Side-chain swaps in a nanobody against a Halomicrobium cupin

A glutamate on a loop marks this site on a cupin domain-containing protein from Halomicrobium: three side chains of the starting nanobody converge on it. All structures and binding outcomes here come from computation, not from measurement.

Target: MSEPLVRSASEIEYETVDAAEGLEKGVLLNEDHGAPNVAIRRFTLAAGGEVPRHTNEIEHEQHVLAGEYTVGIEGEEYEVEAGDSIHVPAGATHWYENDGDERAAFLCAVPTGDDSIELVDDE

Starting nanobody: EVQLVESGGGLVQTGDSLRLSCAASGSISSNSARAWFRQAPGKQRELVARVFSSGKSKYADFAKVRFTISRDTAKQTVYLQMSSLRPEDTAVYYCAVDYGGREYWGQGTQVTVSS

Predicted starting complex, target first:
């Protein structure tokens, strides 16, 4: 049985996501913290930042915490802002672009396990 | 613990060039993205340019032709070369860094362009 855990915001370590421009990832809770089924991450996307087209084998459930940006999913574009929620189906090609003047942030909930990224060429 | 210090602002004439500098100190990654923003009186702060860890840069439309962002990673310093300055460029210019899931800001440096 995993133990109850509360992590303060200051304990979260963020890392730059090399495949993207201006994206940082902070793992809030996952298997390492005793969460067996769901991992929660917080991402920040700098003003002017972008995440190229890619796929994941697992679904991603997202909630926008701050700012606004464009998300592309399977050829459709969506303008999202704080308070919006996004479902990215498993295997769907998606990308993000923050062309605004403010940093954006979103939560991302995924099943625990391997969330490998496959980059997709524009052609 | 991150500190950013801008310098190089001042009063110049229309058509002049000016180079802003921003030195970072404290515990930050040398690969953190760096940016310049500006805020004119009565307006919202706006992105001028950003240089990413990859070395790629992004510019606001008004800056694409006249301004160049660059960085010296060894000195943890980011620069903004501004040319062909116009009165509309009058603003406080701020540097910013994204580190540790947060955005840090300098105090700003005033640029004033007389007609």
């Amino acid at each position: 049985m995993s133990e109850p855990l509360v992590r303060s915001a200051s304990e979260i370590e963020y890392e730059t996501v090399d495949a993207a421009e201006g994206l940082e990832k902070g793992v809030l809770l996952n298997e390492d913290h005793g969460a067996p089924n769901v991992a929660i991450r917080r991402f920040t996307l700098a003003a002017g930042g972008e995440v190229p087209r890619h796929t994941n084998e697992i679904e991603h459930e997202q909630h926008v915490l701050a700012g606004e940006y464009t998300v592309g999913i399977e050829g459709e574009e969506y303008e999202v802002e704080a308070g919006d929620s996004i479902h990215v189906p498993a295997g769907a090609t998606h990308w993000y672009e923050n062309d605004g003047d403010e940093r954006a942030a979103f939560l991302c909930a995924v099943p625990t396990g391997d969330d490998s990224i496959e980059l997709v060429d524009d052609e | 613990e991150v500190q950013l210090v801008e310098s190089g602002g001042g009063l110049v004439q229309t058509g002049d060039s000016l180079r802003l500098s921003c030195a970072a100190s404290g515990s930050i990654s040398s690969n953190s993205a760096r940016a310049w923003f500006r805020q004119a009186p009565g307006k919202q702060r706006e992105l001028v340019a950003r240089v990413f860890s990859s070395g790629k840069s992004k510019y606001a439309d008004f800056a694409k032709v006249r301004f160049t962002i660059s960085r010296d990673t060894a000195k943890q310093t980011v620069y903004l070369q501004m040319s062909s300055l116009r009165p509309e460029d009058t603003a406080v210019y701020y540097c910013a860094v994204d580190y540790g899931g947060r955005e840090y800001w300098g105090q700003g440096t005033q640029v004033t362009v007389s007609s």

Numbering runs sequentially along each chain, without an antibody scheme. The glutamate is target Glu21, met by the binder's second recognition loop, CDR2, which also covers target Ala46 through Gly49. CDR3 lies against target Glu24 and Arg103. Each design swaps binder residues in the incumbent, the best design so far.

1. The first design puts methionine in place of Arg34 in CDR1, with arginine in place of Gly100 and glycine in place of Arg102 in CDR3. Arg34 has no lasting contact, the Gly100 backbone hydrogen-bonds to target Glu24, and Arg102 grazes target Glu24 and Arg103. With these swaps, predicted affinity rises sharply, and all three carry forward. Met34 stays off the interface, Arg100 brushes target Glu13, Tyr14 and Glu24, and Gly102 skims target Arg103. Moving positive charge away from an arginine and toward glutamates may help, though no swap is isolated.

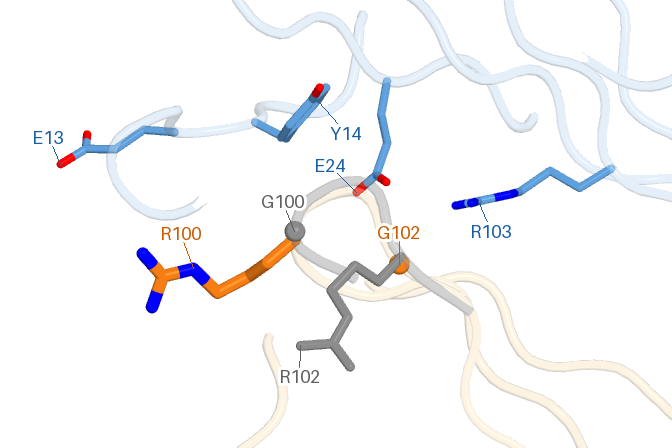
Arg100 and Gly102 appear beside target Glu13, Tyr14, Glu24 and Arg103, with old side chains gray, new ones orange and the target blue. Each close-up shows one of several predicted models, with close polar atoms joined by dashes; a bond that most other predictions lack is treated as absent in the text.

2. Next come glutamates in place of Lys58 and Gly101. Lys58, in CDR2, rests on target Gly48 and forms a salt bridge with target Asp99; the Gly101 backbone hydrogen-bonds to target Glu24 and Arg103. The variant is predicted to perform far worse than the incumbent. No reliable bound structure emerges, but both new acids would plausibly face repulsion from the target's own.

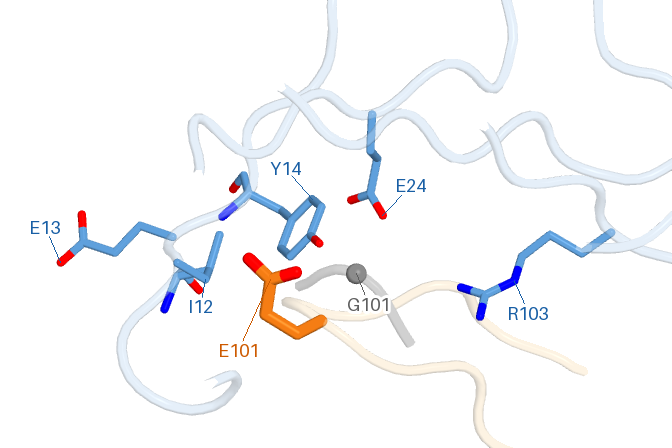
Glutamate at 101, overlaid on the incumbent's pose, near target Tyr14, Glu24 and Arg103.

3. This design has tyrosine in place of Asp98 and lysine in place of Arg100. Asp98, in CDR3, lightly contacts target Glu24, Ala46 and Arg103, while Arg100 brushes target Glu13, Tyr14 and Glu24. Modelled engagement likely fades sharply. The new contacts are uncertain; the ring may crowd the site, or lysine may substitute poorly for arginine's broad charged tip.

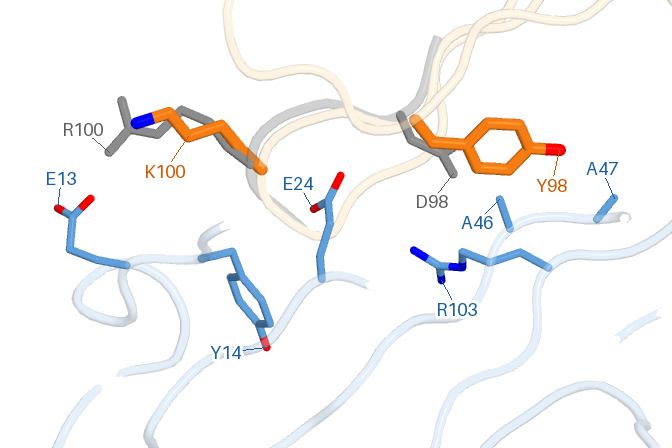
The Tyr98 and Lys100 swaps with target Glu13, Glu24, Ala46 and Arg103.

4. Isoleucine goes in place of Gly101, whose backbone bonds to target Glu24 and Arg103, and proline in place of Gly102, which skims that arginine. Predicted affinity falls steeply. The binder cannot be placed with confidence. Both residues restrict the backbone, perhaps excluding a turn that glycines allow.

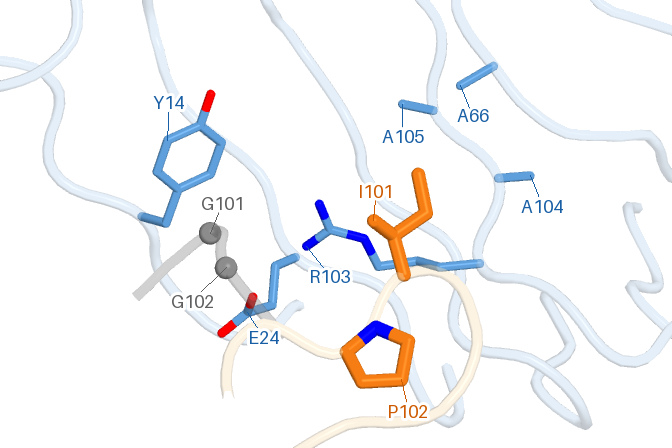
The Ile101 and Pro102 swaps, overlaid on the incumbent's pose, near target Tyr14, Glu24 and Arg103.

5. Here histidine stands in place of Phe52, tryptophan in place of Asp98 and arginine in place of Tyr99. Phe52, in CDR2, lies against target Glu21, Gly22, Gly48 and Gly49; the other two make only glancing contacts around target Glu24. Computed performance is far below the incumbent's, with no dependable pose. Glycines expose flat backbone that may suit phenylalanine better than polar histidine, although the CDR3 swaps could also be responsible.

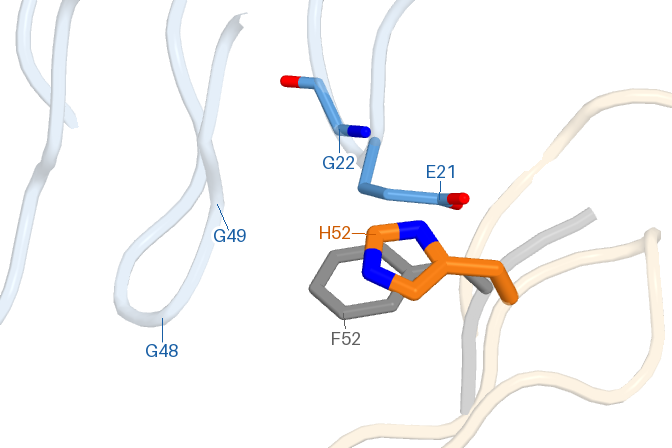
Histidine at 52, overlaid on the incumbent's pose, with target Glu21, Gly22, Gly48 and Gly49.

6. Methionine in place of Ser54 accompanies glutamate in place of Gly101. Ser54, in CDR2, hydrogen-bonds to target Glu21, and Gly101 to target Glu24 and Arg103. Engagement is expected to fade greatly, and the geometry is unresolved. Methionine lacks serine's hydroxyl, while Glu101, now shared by two large losses, may be repelled by target Glu24.

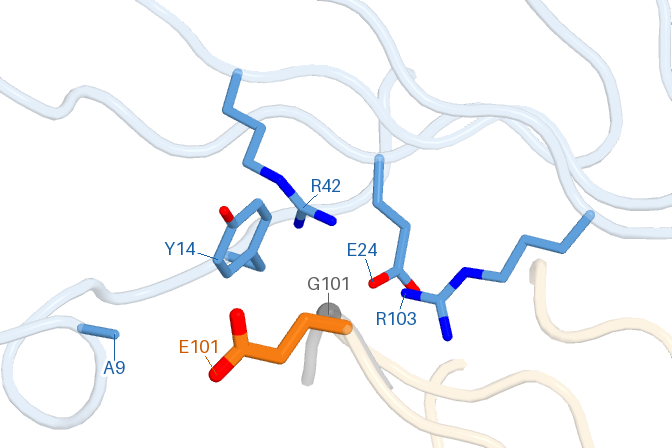
Glutamate at 101 with target Tyr14, Glu24, Arg42 and Arg103.

7. Threonine goes in place of Ser54, a partner of target Glu21, and alanine in place of Gly102, beside target Arg103. With this pair, predicted affinity falls. Thr54 keeps the hydrogen bond and adds packing against target Glu21, and Ala102 grazes target Glu24 and Arg103. These contacts do not explain the loss.

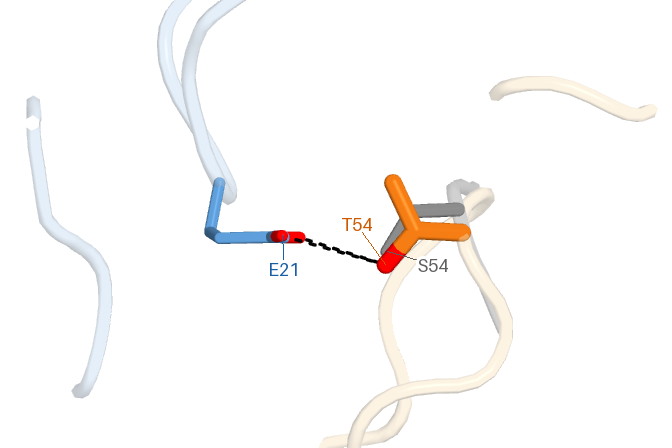
Threonine at 54 beside target Glu21.

8. In CDR1, proline goes in place of Ser32 and aspartate in place of Ala33; neither original residue holds a steady contact. The variant is predicted to outperform the incumbent, and both swaps carry forward. Pro32 stays off the target, and Asp33 only just reaches target Gly22. The contacts explain little, but the pair may settle the loop into a useful shape.

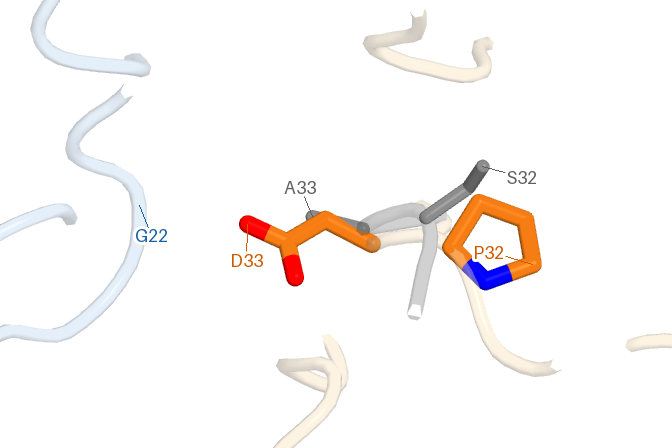
The Pro32 and Asp33 swaps with target Gly22.

9. Arginines come in place of Phe52 and Lys56. Phe52 covers the target's glycine patch, and Lys56, also in CDR2, lies along target Glu21 in a salt bridge. Modelled engagement likely weakens greatly, leaving no trustworthy pose. Position 56 keeps its charge, so the missing ring is the likelier cause, though this is not tested alone.

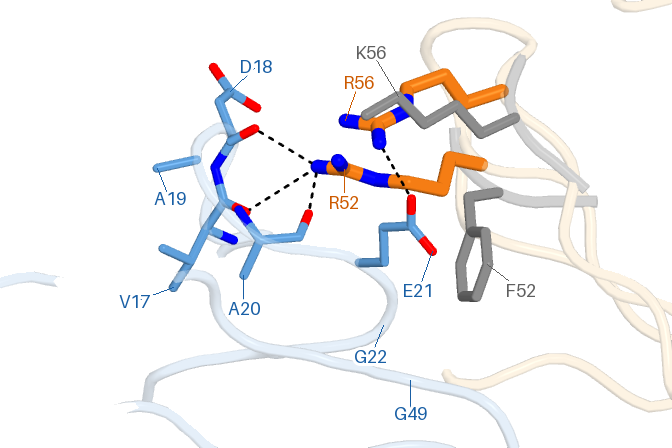
The Arg52 and Arg56 swaps with target Asp18, Glu21, Gly22 and Gly49.

10. This design has glutamine in place of Arg50 and tryptophan in place of Phe52. Arg50, in CDR2, leans on target Ala46 and hydrogen-bonds to the backbone of target Ala47, next to the glycines under Phe52. Computed affinity drops sharply, and the complex is poorly defined. Glutamine may be too short for that bond, and tryptophan too large for the patch.

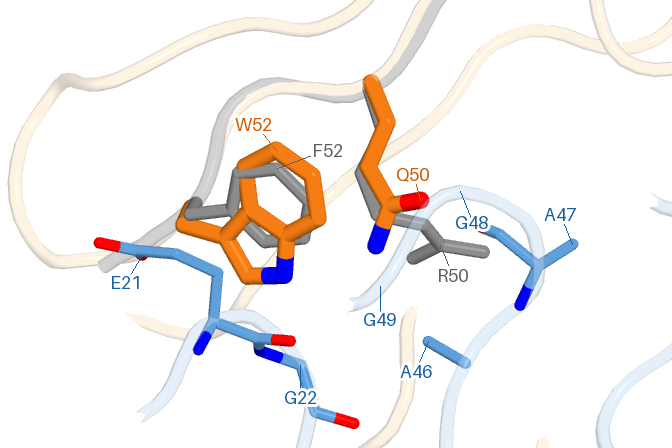
The Gln50 and Trp52 swaps, overlaid on the incumbent's pose, with target Glu21, Gly22 and Ala46 through Gly49.

11. Asparagine in place of Ser54 and histidine in place of Lys56 alter both polar partners of target Glu21. The variant is predicted to perform on par with the incumbent, which stays. Both new residues hydrogen-bond to that glutamate, and His56 also rests against it. The salt bridge therefore seems replaceable when suitable donors remain.

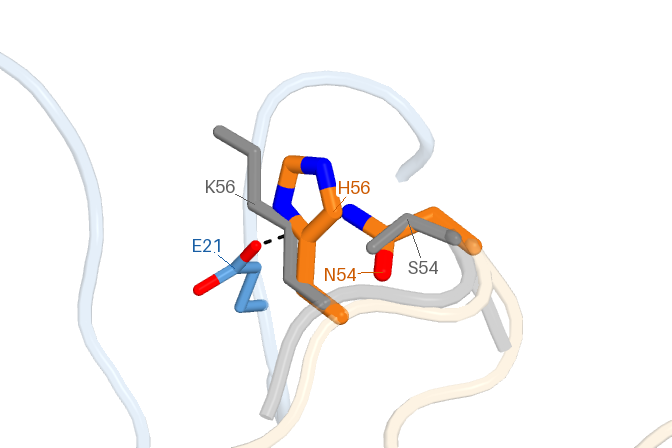
The Asn54 and His56 swaps beside target Glu21.

12. Lysine goes in place of Phe52, threonine in place of Ser54 and serine in place of Tyr99. The originals respectively cover the target's glycines, bond to its Glu21 and graze its Glu24. Predicted engagement fades markedly, without a credible bound arrangement. Flexible, charged lysine probably replaces a flat ring badly, though the other swaps may contribute.

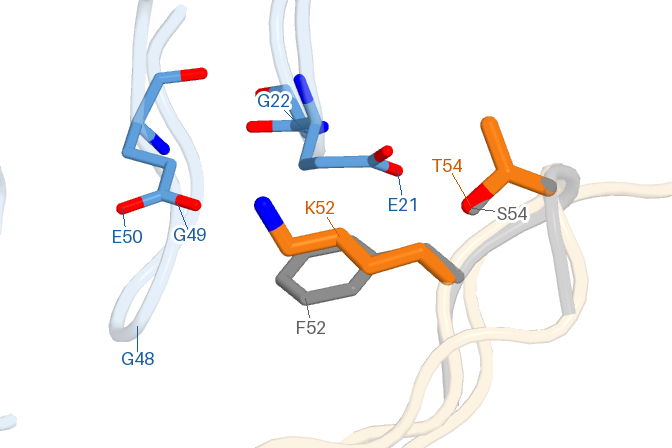
The Lys52 and Thr54 swaps, overlaid on the incumbent's pose, with target Glu21, Gly22, Gly48 and Gly49.

13. Phenylalanine stands in place of Asp33, which skims target Gly22, and serine in place of Gly101, bonded to target Glu24 and Arg103. Predicted affinity falls a long way. Yet Phe33 presses against target Thr16, Gly22 and Glu24, while Ser101 keeps the backbone bonds, meets target Tyr14 and hydrogen-bonds to target Arg42. The added contacts do not account for the result; loop strain is one possibility.

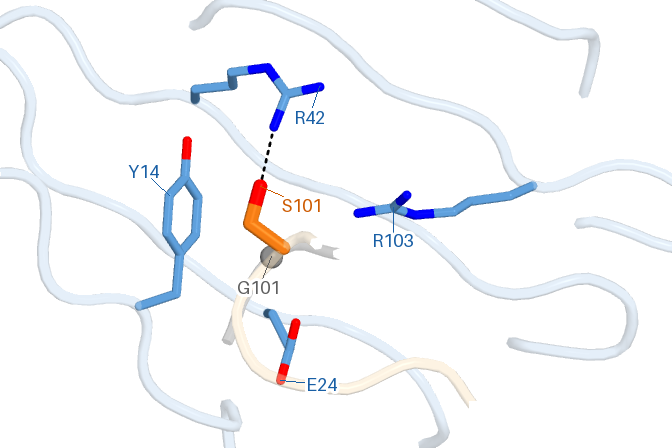
Serine at 101 with target Tyr14, Glu24, Arg42 and Arg103.

14. Next are tyrosine in place of Phe52, over the target's glycines, and glutamine in place of Lys58, which contacts target Gly48 and Asp99. The variant is expected to perform far worse than the incumbent, and its placement is uncertain. The added hydroxyl may not fit, and neutral glutamine cannot retain the salt bridge.

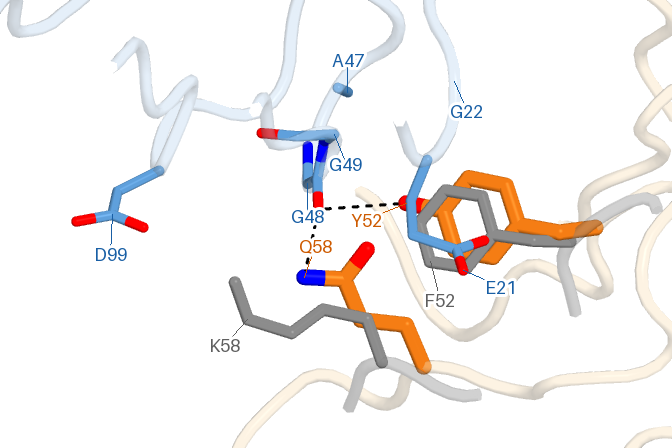
The Tyr52 and Gln58 swaps with target Glu21, Gly22, Gly48, Gly49 and Asp99.

15. This design carries serine in place of Asp33, proline in place of Tyr99 and alanine in place of Gly101. Asp33 brushes target Gly22, Tyr99 brushes target Glu24, and Gly101 bonds to target Glu24 and Arg103. Modelled engagement likely fades steeply. No firm pose results; proline and even alanine's methyl group could distort CDR3.

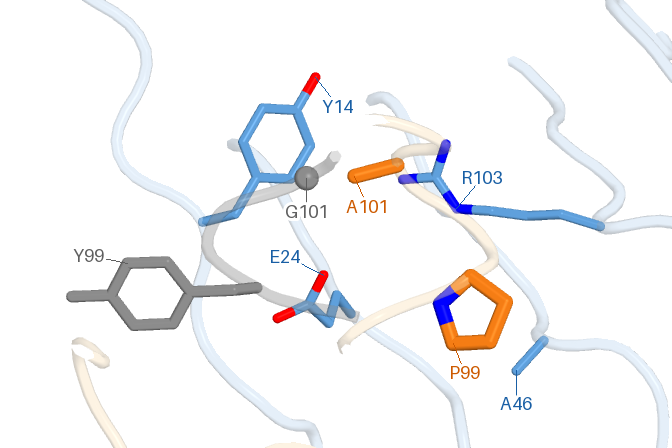
The Pro99 and Ala101 swaps, overlaid on the incumbent's pose, with target Tyr14, Glu24, Ala46 and Arg103.

16. CDR2 takes phenylalanine in place of Arg50, which holds target Ala46 and Ala47, and aspartate in place of Ser53, which grazes target Thr16. Computed affinity falls sharply, and the new contacts cannot be assigned. Phenylalanine's side chain cannot donate a hydrogen bond, and aspartate may be repelled by target Glu21.

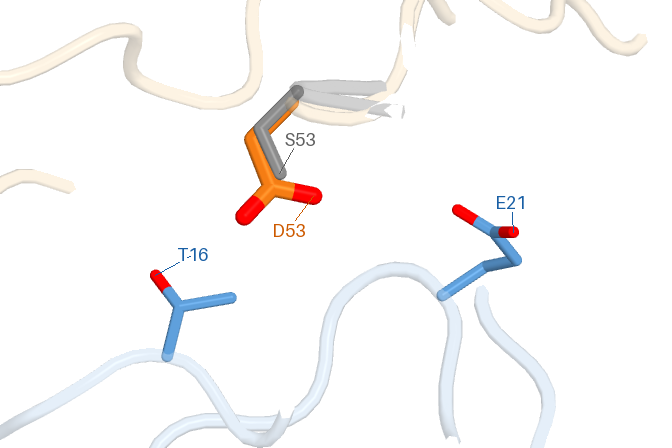
Aspartate at 53, overlaid on the incumbent's pose, with target Thr16 and Glu21.

17. Asparagine goes in place of Asp33, near target Gly22, and lysine in place of Arg50, against target Ala46 and Ala47. Predicted performance is far worse than the incumbent's. Asn33 brushes target Gly22 and Ala46, and binder Lys58 gains a hydrogen bond to the backbone of target Gly48. Lys50 keeps the bond to target Ala47 but loses the packing against target Ala46. That packing, or the charge of Asp33, may matter.

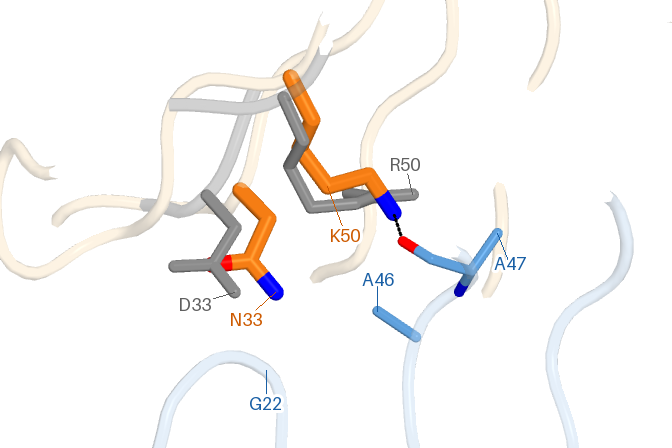
The Asn33 and Lys50 swaps with target Gly22, Ala46 and Ala47.

Design 8 is the best overall, combining Pro32, Asp33, Met34, Arg100 and Gly102. It is predicted to bind far better than the starting nanobody, with a confidently modelled interface.

Final nanobody: EVQLVESGGGLVQTGDSLRLSCAASGSISSNPDMAWFRQAPGKQRELVARVFSSGKSKYADFAKVRFTISRDTAKQTVYLQMSSLRPEDTAVYYCAVDYRGGEYWGQGTQVTVSS

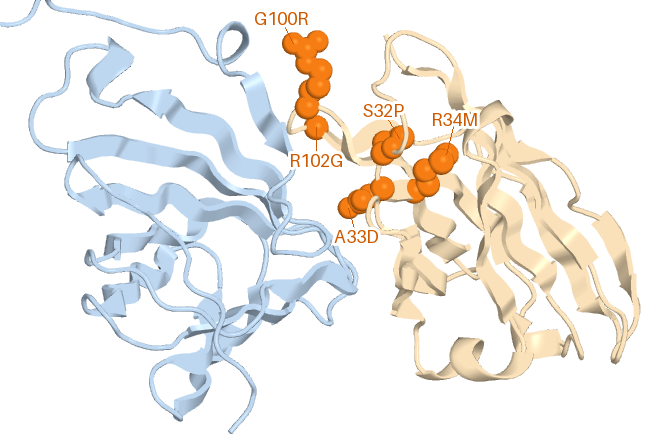
The final complex, with the target pale blue, the binder pale orange and side chains that differ from the start as orange spheres.

The predictions favor a binder with Phe52 over the target's glycine patch, Arg50 against target Ala46 and Ala47, and Lys58 paired with target Asp99. Framework Phe37 and Leu47 supply nonpolar packing against target Ala47, and the Leu47 backbone bonds to target Asp101. Target Glu21 suits hydrogen-bond donors at binder positions 54 and 56, either serine with lysine or asparagine with histidine.

In CDR3, they favor Arg100 followed by two glycines, with backbone bonds to target Glu24 and Arg103, and binder Glu103 lying against that arginine. In CDR1, they favor Pro32 with Asp33, despite scant contact. They argue against replacing Phe52 or Arg50, even conservatively, adding a side chain at 101, putting a bulky ring at 98, or facing the target's acids with more acid. Because every design combines swaps, these preferences are inferred from patterns rather than isolated effects.